# Replacements in a nanobody modeled against a cyanobacterial nucleotidyl transferase domain

The target was a polymerase nucleotidyl transferase domain-containing protein from Cyanophyceae. Its site comprised a strand near the C terminus and neighboring helices. All structures and binding effects described here were computed, and none was tested experimentally.

Target sequence: MNIQKKSSNFIQQRLKLSPIDITNICEQWKIKKMSLFGSILREDFNHNSDIDILIQFAPYARQGLLTLAKLKHHLEDMTQRSVDIVVQESVENSENWIRKEEILNTAQIIYEQR

Starting nanobody: EVQLVESGGGLVQAGGFLRLSCELRGSTFSLNNVAWFRQAPGKEREFVAGMVLETSYAEFVKGRFTISRDNAKSTVYLQMSSLKPEDTAIYFCARVTNLFGEISEEQVSYWGRGTQVTVSS

Computed backbone of the complex, before any changes:
């Protein structure tokens, strides 16, 4: 059993991004809100775990498959882990209410533009 | 559009108790990242309690106030007991985005309108 106390310090250690890094990324990529979910918030996180990131882009921001791929690669380079990016609208429109509820109950906002 | 709606304030005698509610509207997300602040007349707004990754409390309210939530109602609560006249203030709920360091108003992205709590001697 792997028991790990949840704290901002261990999340920062897992993510390997400072608050300044997060702000710069979100400004560069026109992200209105960035949240963490999944195992990065739990005790079962390990060296093989992906980082699950929930993103809402700012209004009028250009979004597309190429933009998401570039952002994914950028975050993977910075974190040295596989990154899974989920766009908030896709979760909100999902018929998978179990996954929707899981994300809603566990996601932790790390950046939100006013 | 995210909207935070406080309720449950009122007049209570010292030693009494109140439960404040903060309903989150306009978002299908997460009662996480919610904190309570308060502002007494002539004073700056100050942190009271937060549910940001884990629960935390300002030193002046430890042991008297408890933050909790009900996901089905999209609501965060502040249970206040052993109230003192010094607790008289407008209480605000707020969405907070900083997972690192102390919770302060500089990290607030959205504020509620506030609910008045008045504790009489």
């Amino acid at each position: 059993m792997n028991i790990q106390k949840k704290s901002s310090n261990f999340i920062q250690q897992r993510l390997k991004l400072s608050p300044i890094d997060i702000t710069n990324i979100c400004e560069q990529w026109k992200i209105k809100k960035m949240s963490l979910f999944g195992s990065i918030l739990r005790e079962d996180f390990n060296h093989n775990s992906d980082i699950d990131i929930l993103i809402q882009f700012a209004p009028y921001a250009r979004q597309g498959l190429l933009t998401l791929a570039k952002l994914k690669h950028h975050l993977e380079d910075m974190t040295q882990r596989s990154v899974d990016i989920v766009v908030q609208e896709s979760v909100e429109n999902s018929e998978n209410w179990i996954r929707k509820e899981e994300i809603l109950n566990t996601a932790q906002i790390i950046y939100e533009q006013r | 559009e995210v909207q935070l709606v406080e309720s449950g304030g009122g007049l209570v005698q010292a030693g009494g108790f109140l439960r404040l509610s903060c309903e989150l509207r306009g978002s299908t997300f997460s009662l996480n990242n919610v904190a309570w602040f308060r502002q007494a007349p002539g004073k700056e707004r100050e942190f009271v309690a937060g549910m940001v990754l884990e629960t935390s409390y300002a030193e002046f309210v430890k042991g008297r106030f408890t933050i909790s939530r009900d996901n089905a109602k999209s609501t965060v609560y502040l249970q206040m007991s052993s109230l003192k006249p010094e607790d008289t203030a407008i209480y605000f709920c707020a969405r907070v985005t900083n997972l690192f360091g102390e919770i302060s108003e500089e990290q607030v992205s959205y504020w509620g309108r506030g609910t008045q709590v008045t504790v009489s001697s």

Numbering is sequential along each chain rather than by an antibody scheme. Residues belong to the nanobody unless marked as the target's. Each mutant was made from and compared with the working design, the best up to that point.

## Mutant 1

Replacing asparagine 33 with methionine (CDR1) and leucine 53 with serine (CDR2) was predicted to be strongly damaging. Asn33 had hydrogen-bonded to the backbone of target Ile109, and Leu53 had rested against target Ser7 and Gln108. The mutant could not be placed reliably, perhaps because it lost both a polar anchor and nonpolar bulk.

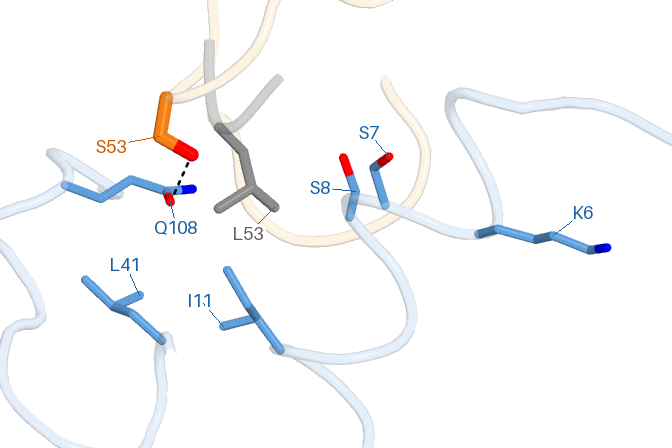
Leucine 53 to serine near target Ser7 and Gln108, with the old side chain gray, the new one orange and target residues blue. Dashes in these pictures mark polar contacts in a single prediction; the text goes by what most predictions agree on, which may be fewer bonds.

## Mutant 2

Phenylalanine 29 to glutamate (CDR1), with phenylalanine 100 to tryptophan (CDR3), was predicted to be advantageous and became the working design. Position 29 exchanged packing against target Gln88, Glu92 and Leu104 for a salt bridge with target Lys33. The larger ring at 100 kept target Gln12 and Pro19 and met Ile11 instead of Ile22. This comparison could not separate the two contributions.

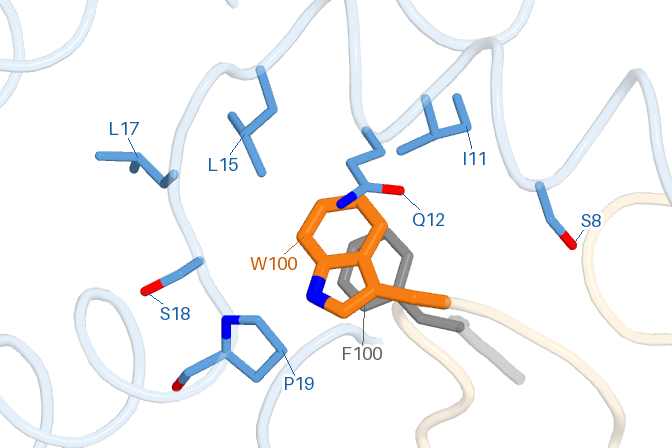
Phenylalanine 100 to tryptophan beside target Ile11, Gln12 and Pro19.

## Mutant 3

Serine 27 to glutamine (CDR1) was predicted to be tolerated, without gain, and was not retained. Ser27 had only grazed target Glu92, and glutamine found no lasting partner, although Glu29 gained a hydrogen bond to target Gln88.

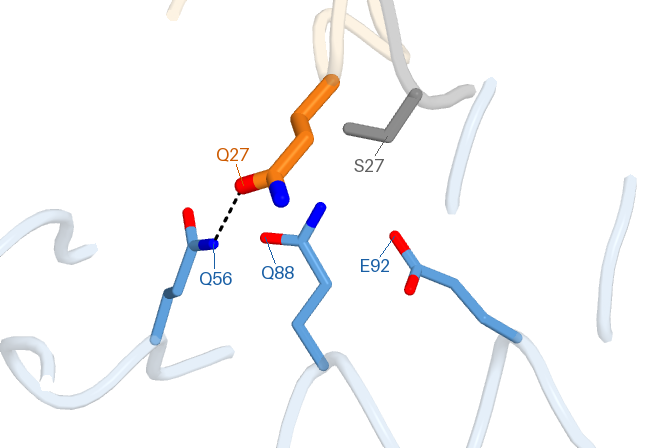
Serine 27 to glutamine near target Gln88 and Glu92.

## Mutant 4

Together, threonine 28 to alanine and leucine 31 to isoleucine (CDR1) and threonine 97 to serine (CDR3) were predicted to be advantageous, and all were carried forward. Position 28 moved from target Leu104 to Glu92, while 31 stayed out of steady contact. Thr97 had packed along target residues 109–111, whereas Ser97 formed a backbone-to-backbone hydrogen bond with target Tyr111 and touched Glu112. A smaller side chain may have let the backbones approach, though no replacement was tested alone.

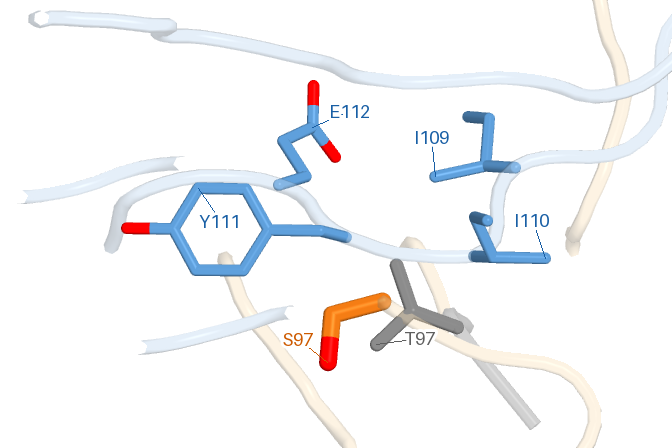
Threonine 97 to serine alongside target Ile109 through Glu112.

## Mutant 5

Reverting glutamate 29 to phenylalanine was predicted to be advantageous, giving a new working design. The salt bridge to target Lys33 gave way to packing against target Leu54, Gln88, Val91, Glu92, Ile103 and Leu104, and the Ala28 backbone now bonded to that lysine. This largely hydrophobic patch apparently suited a ring better than a charge, which suggested that Trp100 had driven the gain in mutant 2.

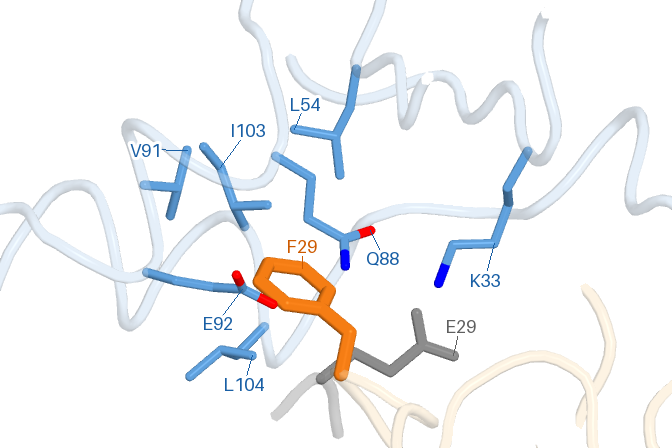
Glutamate 29 to phenylalanine among target Leu54, Val91, Ile103 and Leu104.

## Mutant 6

Leucine 53 to tryptophan was predicted to be damaging and was dropped. Tryptophan kept leucine's contacts with target Ile11 and Gln108, reached target Phe10 and Leu41, and hydrogen-bonded to the latter's backbone. Leu99 lost target Gln108, but the contacts did not clearly explain the decline.

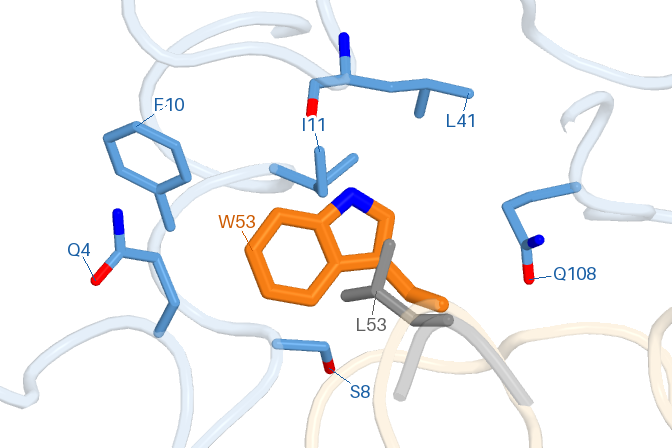
Leucine 53 to tryptophan near target Phe10, Ile11, Leu41 and Gln108.

## Mutant 7

Tyrosine 57 to threonine (CDR2), with serine 97 to glycine, was predicted to be tolerated, leaving the working design unchanged. Neither residue at 57 steadily touched the target. Gly97 bonded to the backbones of target Tyr111 and Glu112, consistent with this position acting mainly through its backbone.

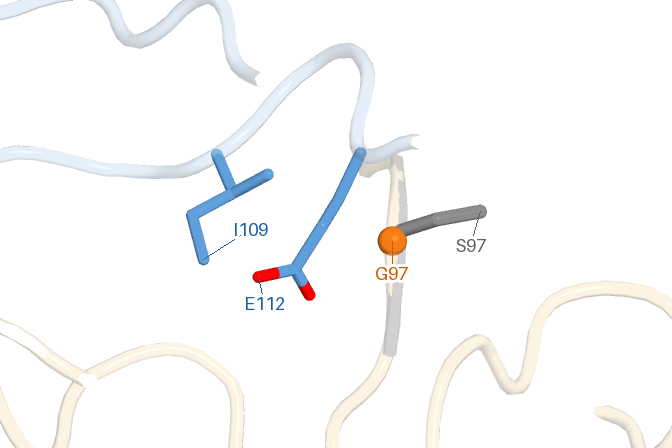
Serine 97 to glycine beside target Ile109 and Glu112.

## Mutant 8

The combination of tyrosine 57 to phenylalanine and valine 108 to tryptophan (CDR3) was predicted to be severely damaging, and no dependable complex emerged. Tyr57 had lacked a stable partner, whereas the Val108 backbone had bonded to target Arg114. A bulky ring might have disturbed that loop, but the cause remained unresolved.

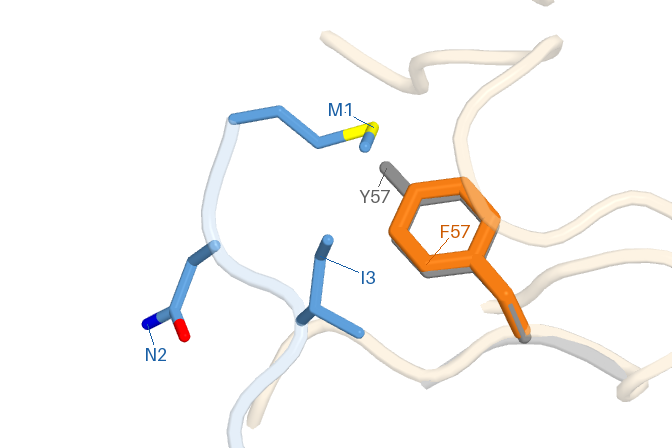
Tyrosine 57 to phenylalanine near target Met1, Asn2 and Ile3, with the mutant overlaid on the earlier pose.

## Mutant 9

On its own, arginine 95 to glutamine (CDR3) was predicted to be strongly damaging, leaving the binding arrangement uncertain. Arg95 had lain against target Ile109 and formed a salt bridge with target Glu112. That pairing, unavailable to neutral glutamine, probably outweighed any repulsion from nearby target Lys33.

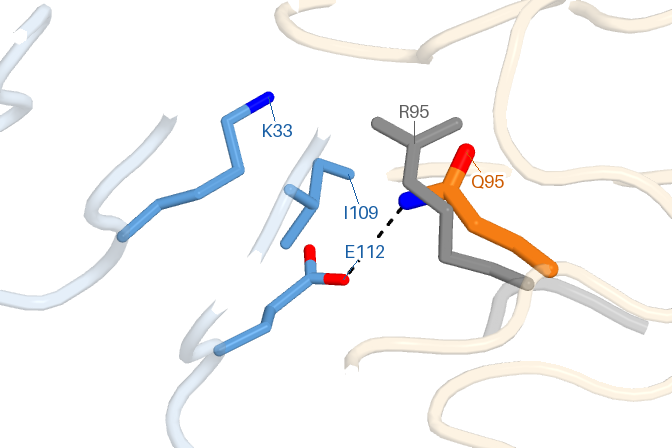
Arginine 95 to glutamine near target Lys33, Ile109 and Glu112.

## Mutant 10

Phenylalanine 29 to lysine, arginine 95 to phenylalanine and serine 109 to lysine (CDR3) were jointly predicted to be highly damaging. No credible pose remained. The replacements removed the ring from the hydrophobic patch, along with both the salt bridge and the Ser109 hydrogen bond to target Glu112. Given mutant 9, losing arginine might alone have sufficed.

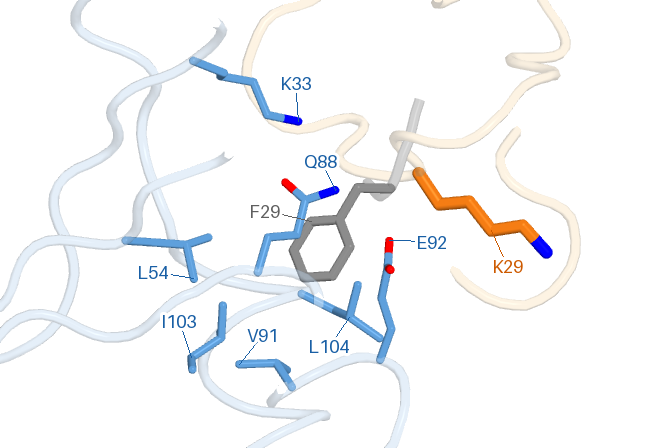
Phenylalanine 29 to lysine near target Leu54, Val91 and Leu104, with the mutant overlaid on the earlier pose.

## Mutant 11

Threonine 55 to aspartate (CDR2) was predicted to be tolerated but brought no benefit and was set aside. Neither residue held a target contact, so the added charge presumably faced solvent.

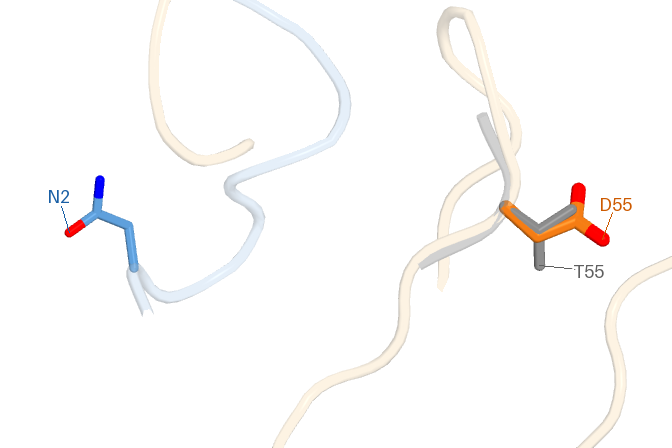
Threonine 55 to aspartate near target Asn2.

## Mutant 12

Alanine 28 to tyrosine, with glutamate 54 to leucine (CDR2), was predicted to be strongly damaging. Position 54 went from brushing target Gln4 to packing against target Ser7. Tyr28 lost the backbone bond to target Lys33 and only skimmed target Leu104, while Phe29 lost target Glu92. The larger residue may have unsettled CDR1.

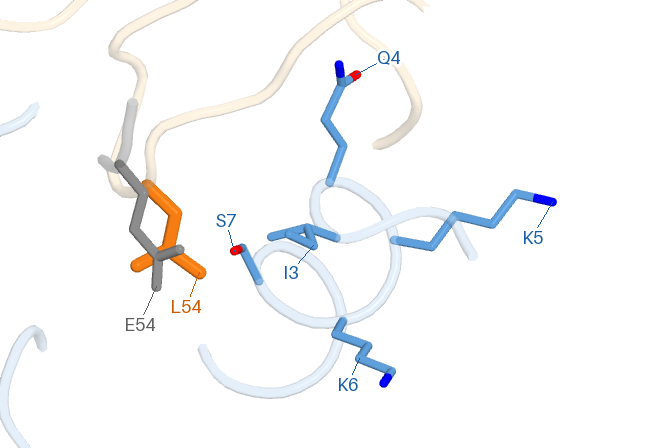
Glutamate 54 to leucine near target Gln4 and Ser7.

## Mutant 13

Phenylalanine 29 to tryptophan, valine 108 to isoleucine and serine 109 to tryptophan were together predicted to be severely damaging. The nanobody shifted. Trp29 hydrogen-bonded to target Gln88 but no longer reached target Val91, Glu92 or Ile103, and Ile108 lost target Arg114. Trp109 spread along target residues 109–112 without serine's hydrogen bond. The added bulk plausibly displaced CDR1, which lost further contacts.

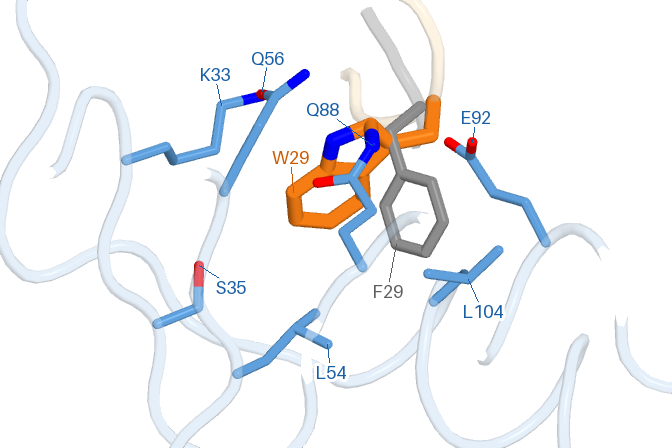
Phenylalanine 29 to tryptophan near target Lys33, Leu54, Gln88 and Leu104.

## Mutant 14

In CDR3, leucine 99 to aspartate with glutamate 102 to asparagine was predicted to be damaging. Leu99 had packed against target Gln108 and Ile110 and bonded through its backbone to target Ser8, whereas Asp99 met only target Pro19. Position 102 traded a marginal contact with target Lys5 for packing on Gln4, and Ser97 lost its backbone pairing. A charge was probably ill-suited to the nonpolar surface of target Ile110.

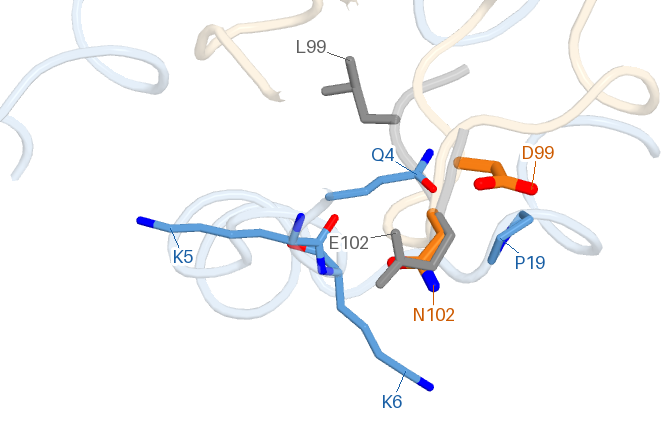
Leucine 99 to aspartate and glutamate 102 to asparagine near target Gln4, Lys5 and Pro19, with the earlier nanobody overlaid on the new pose.

## Mutant 15

Valine 96 to isoleucine and asparagine 98 to alanine, both in CDR3, were predicted to be damaging as a pair. Position 96 remained marginal to target Ile109. Ala98 gave up most of asparagine's packing against target Ile110, and Trp100 lost target Pro19. These losses may have outweighed new contacts at positions 33, 53 and 99.

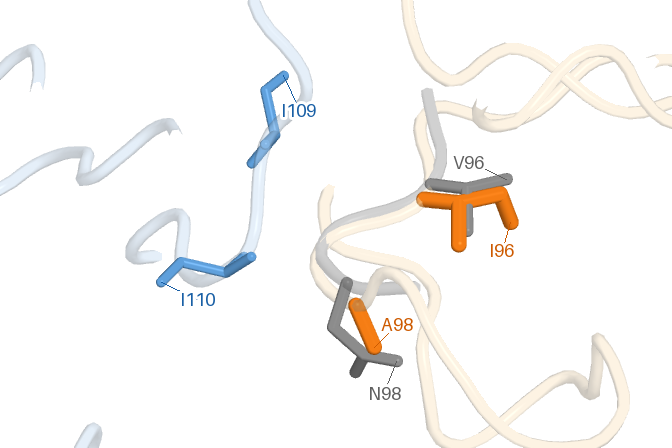
Asparagine 98 to alanine and valine 96 to isoleucine beside target Ile109 and Ile110.

## Mutant 16

Tryptophan 100 to phenylalanine, with serine 109 to aspartate, was predicted to be strongly damaging and gave no trustworthy pose. Trp100 had covered target Ile11, Gln12, Pro19, Ile22 and Ile110, and Ser109 had hydrogen-bonded to target Glu112. Because the starting design had accommodated Phe100, repulsion between Asp109 and that glutamate was a plausible, though unisolated, cause.

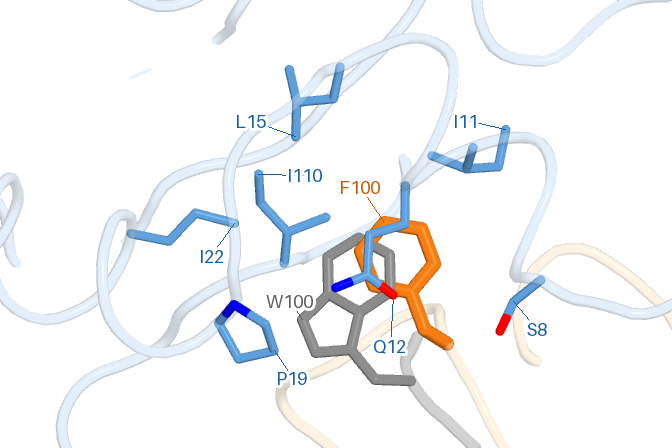
Tryptophan 100 to phenylalanine near target Ile11, Pro19, Ile22 and Ile110, with the mutant overlaid on the earlier pose.

## Final design and interface preferences

Mutant 5 was the best overall and was predicted to be far better than the start, with a confidently modeled interface. It differed by threonine 28 to alanine, leucine 31 to isoleucine, threonine 97 to serine and phenylalanine 100 to tryptophan.

Final nanobody: EVQLVESGGGLVQAGGFLRLSCELRGSAFSINNVAWFRQAPGKEREFVAGMVLETSYAEFVKGRFTISRDNAKSTVYLQMSSLKPEDTAIYFCARVSNLWGEISEEQVSYWGRGTQVTVSS

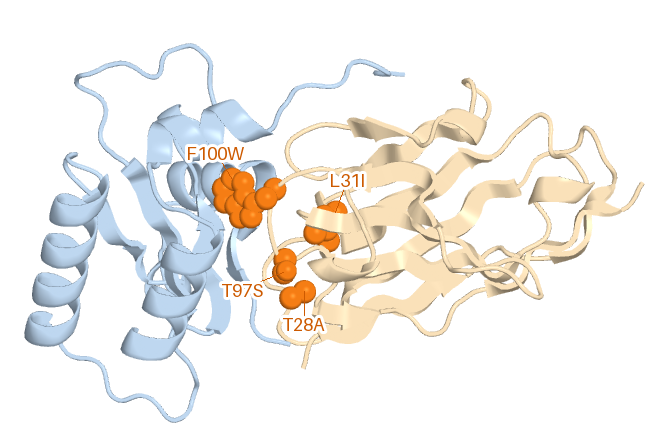
The final complex, with the target pale blue, the nanobody pale orange and side chains differing from the start as orange spheres.

The predictions favored two aromatic anchors: Phe29 in the patch around target Leu54, Val91, Ile103 and Leu104, and Trp100 against target Ile11, Pro19 and Ile22. Between them, the target's C-terminal strand was best served by Asn32 and Asn33 bonding to backbone in and just before it, a small residue at 97 pairing with target Tyr111, and Leu53, Asn98 and Leu99 packing around target Gln108 and Ile110. Target Glu112 called for positively charged Arg95 and apparently a small, neutral hydrogen-bonding residue at 109. Positions 27, 55 and 57 offered some latitude.

Single replacements argued against glutamate at 29, tryptophan at 53 and loss of Arg95. Combined replacements argued, less certainly, against charge at 99 or 109 and extra bulk at 28, 29, 108 or 109.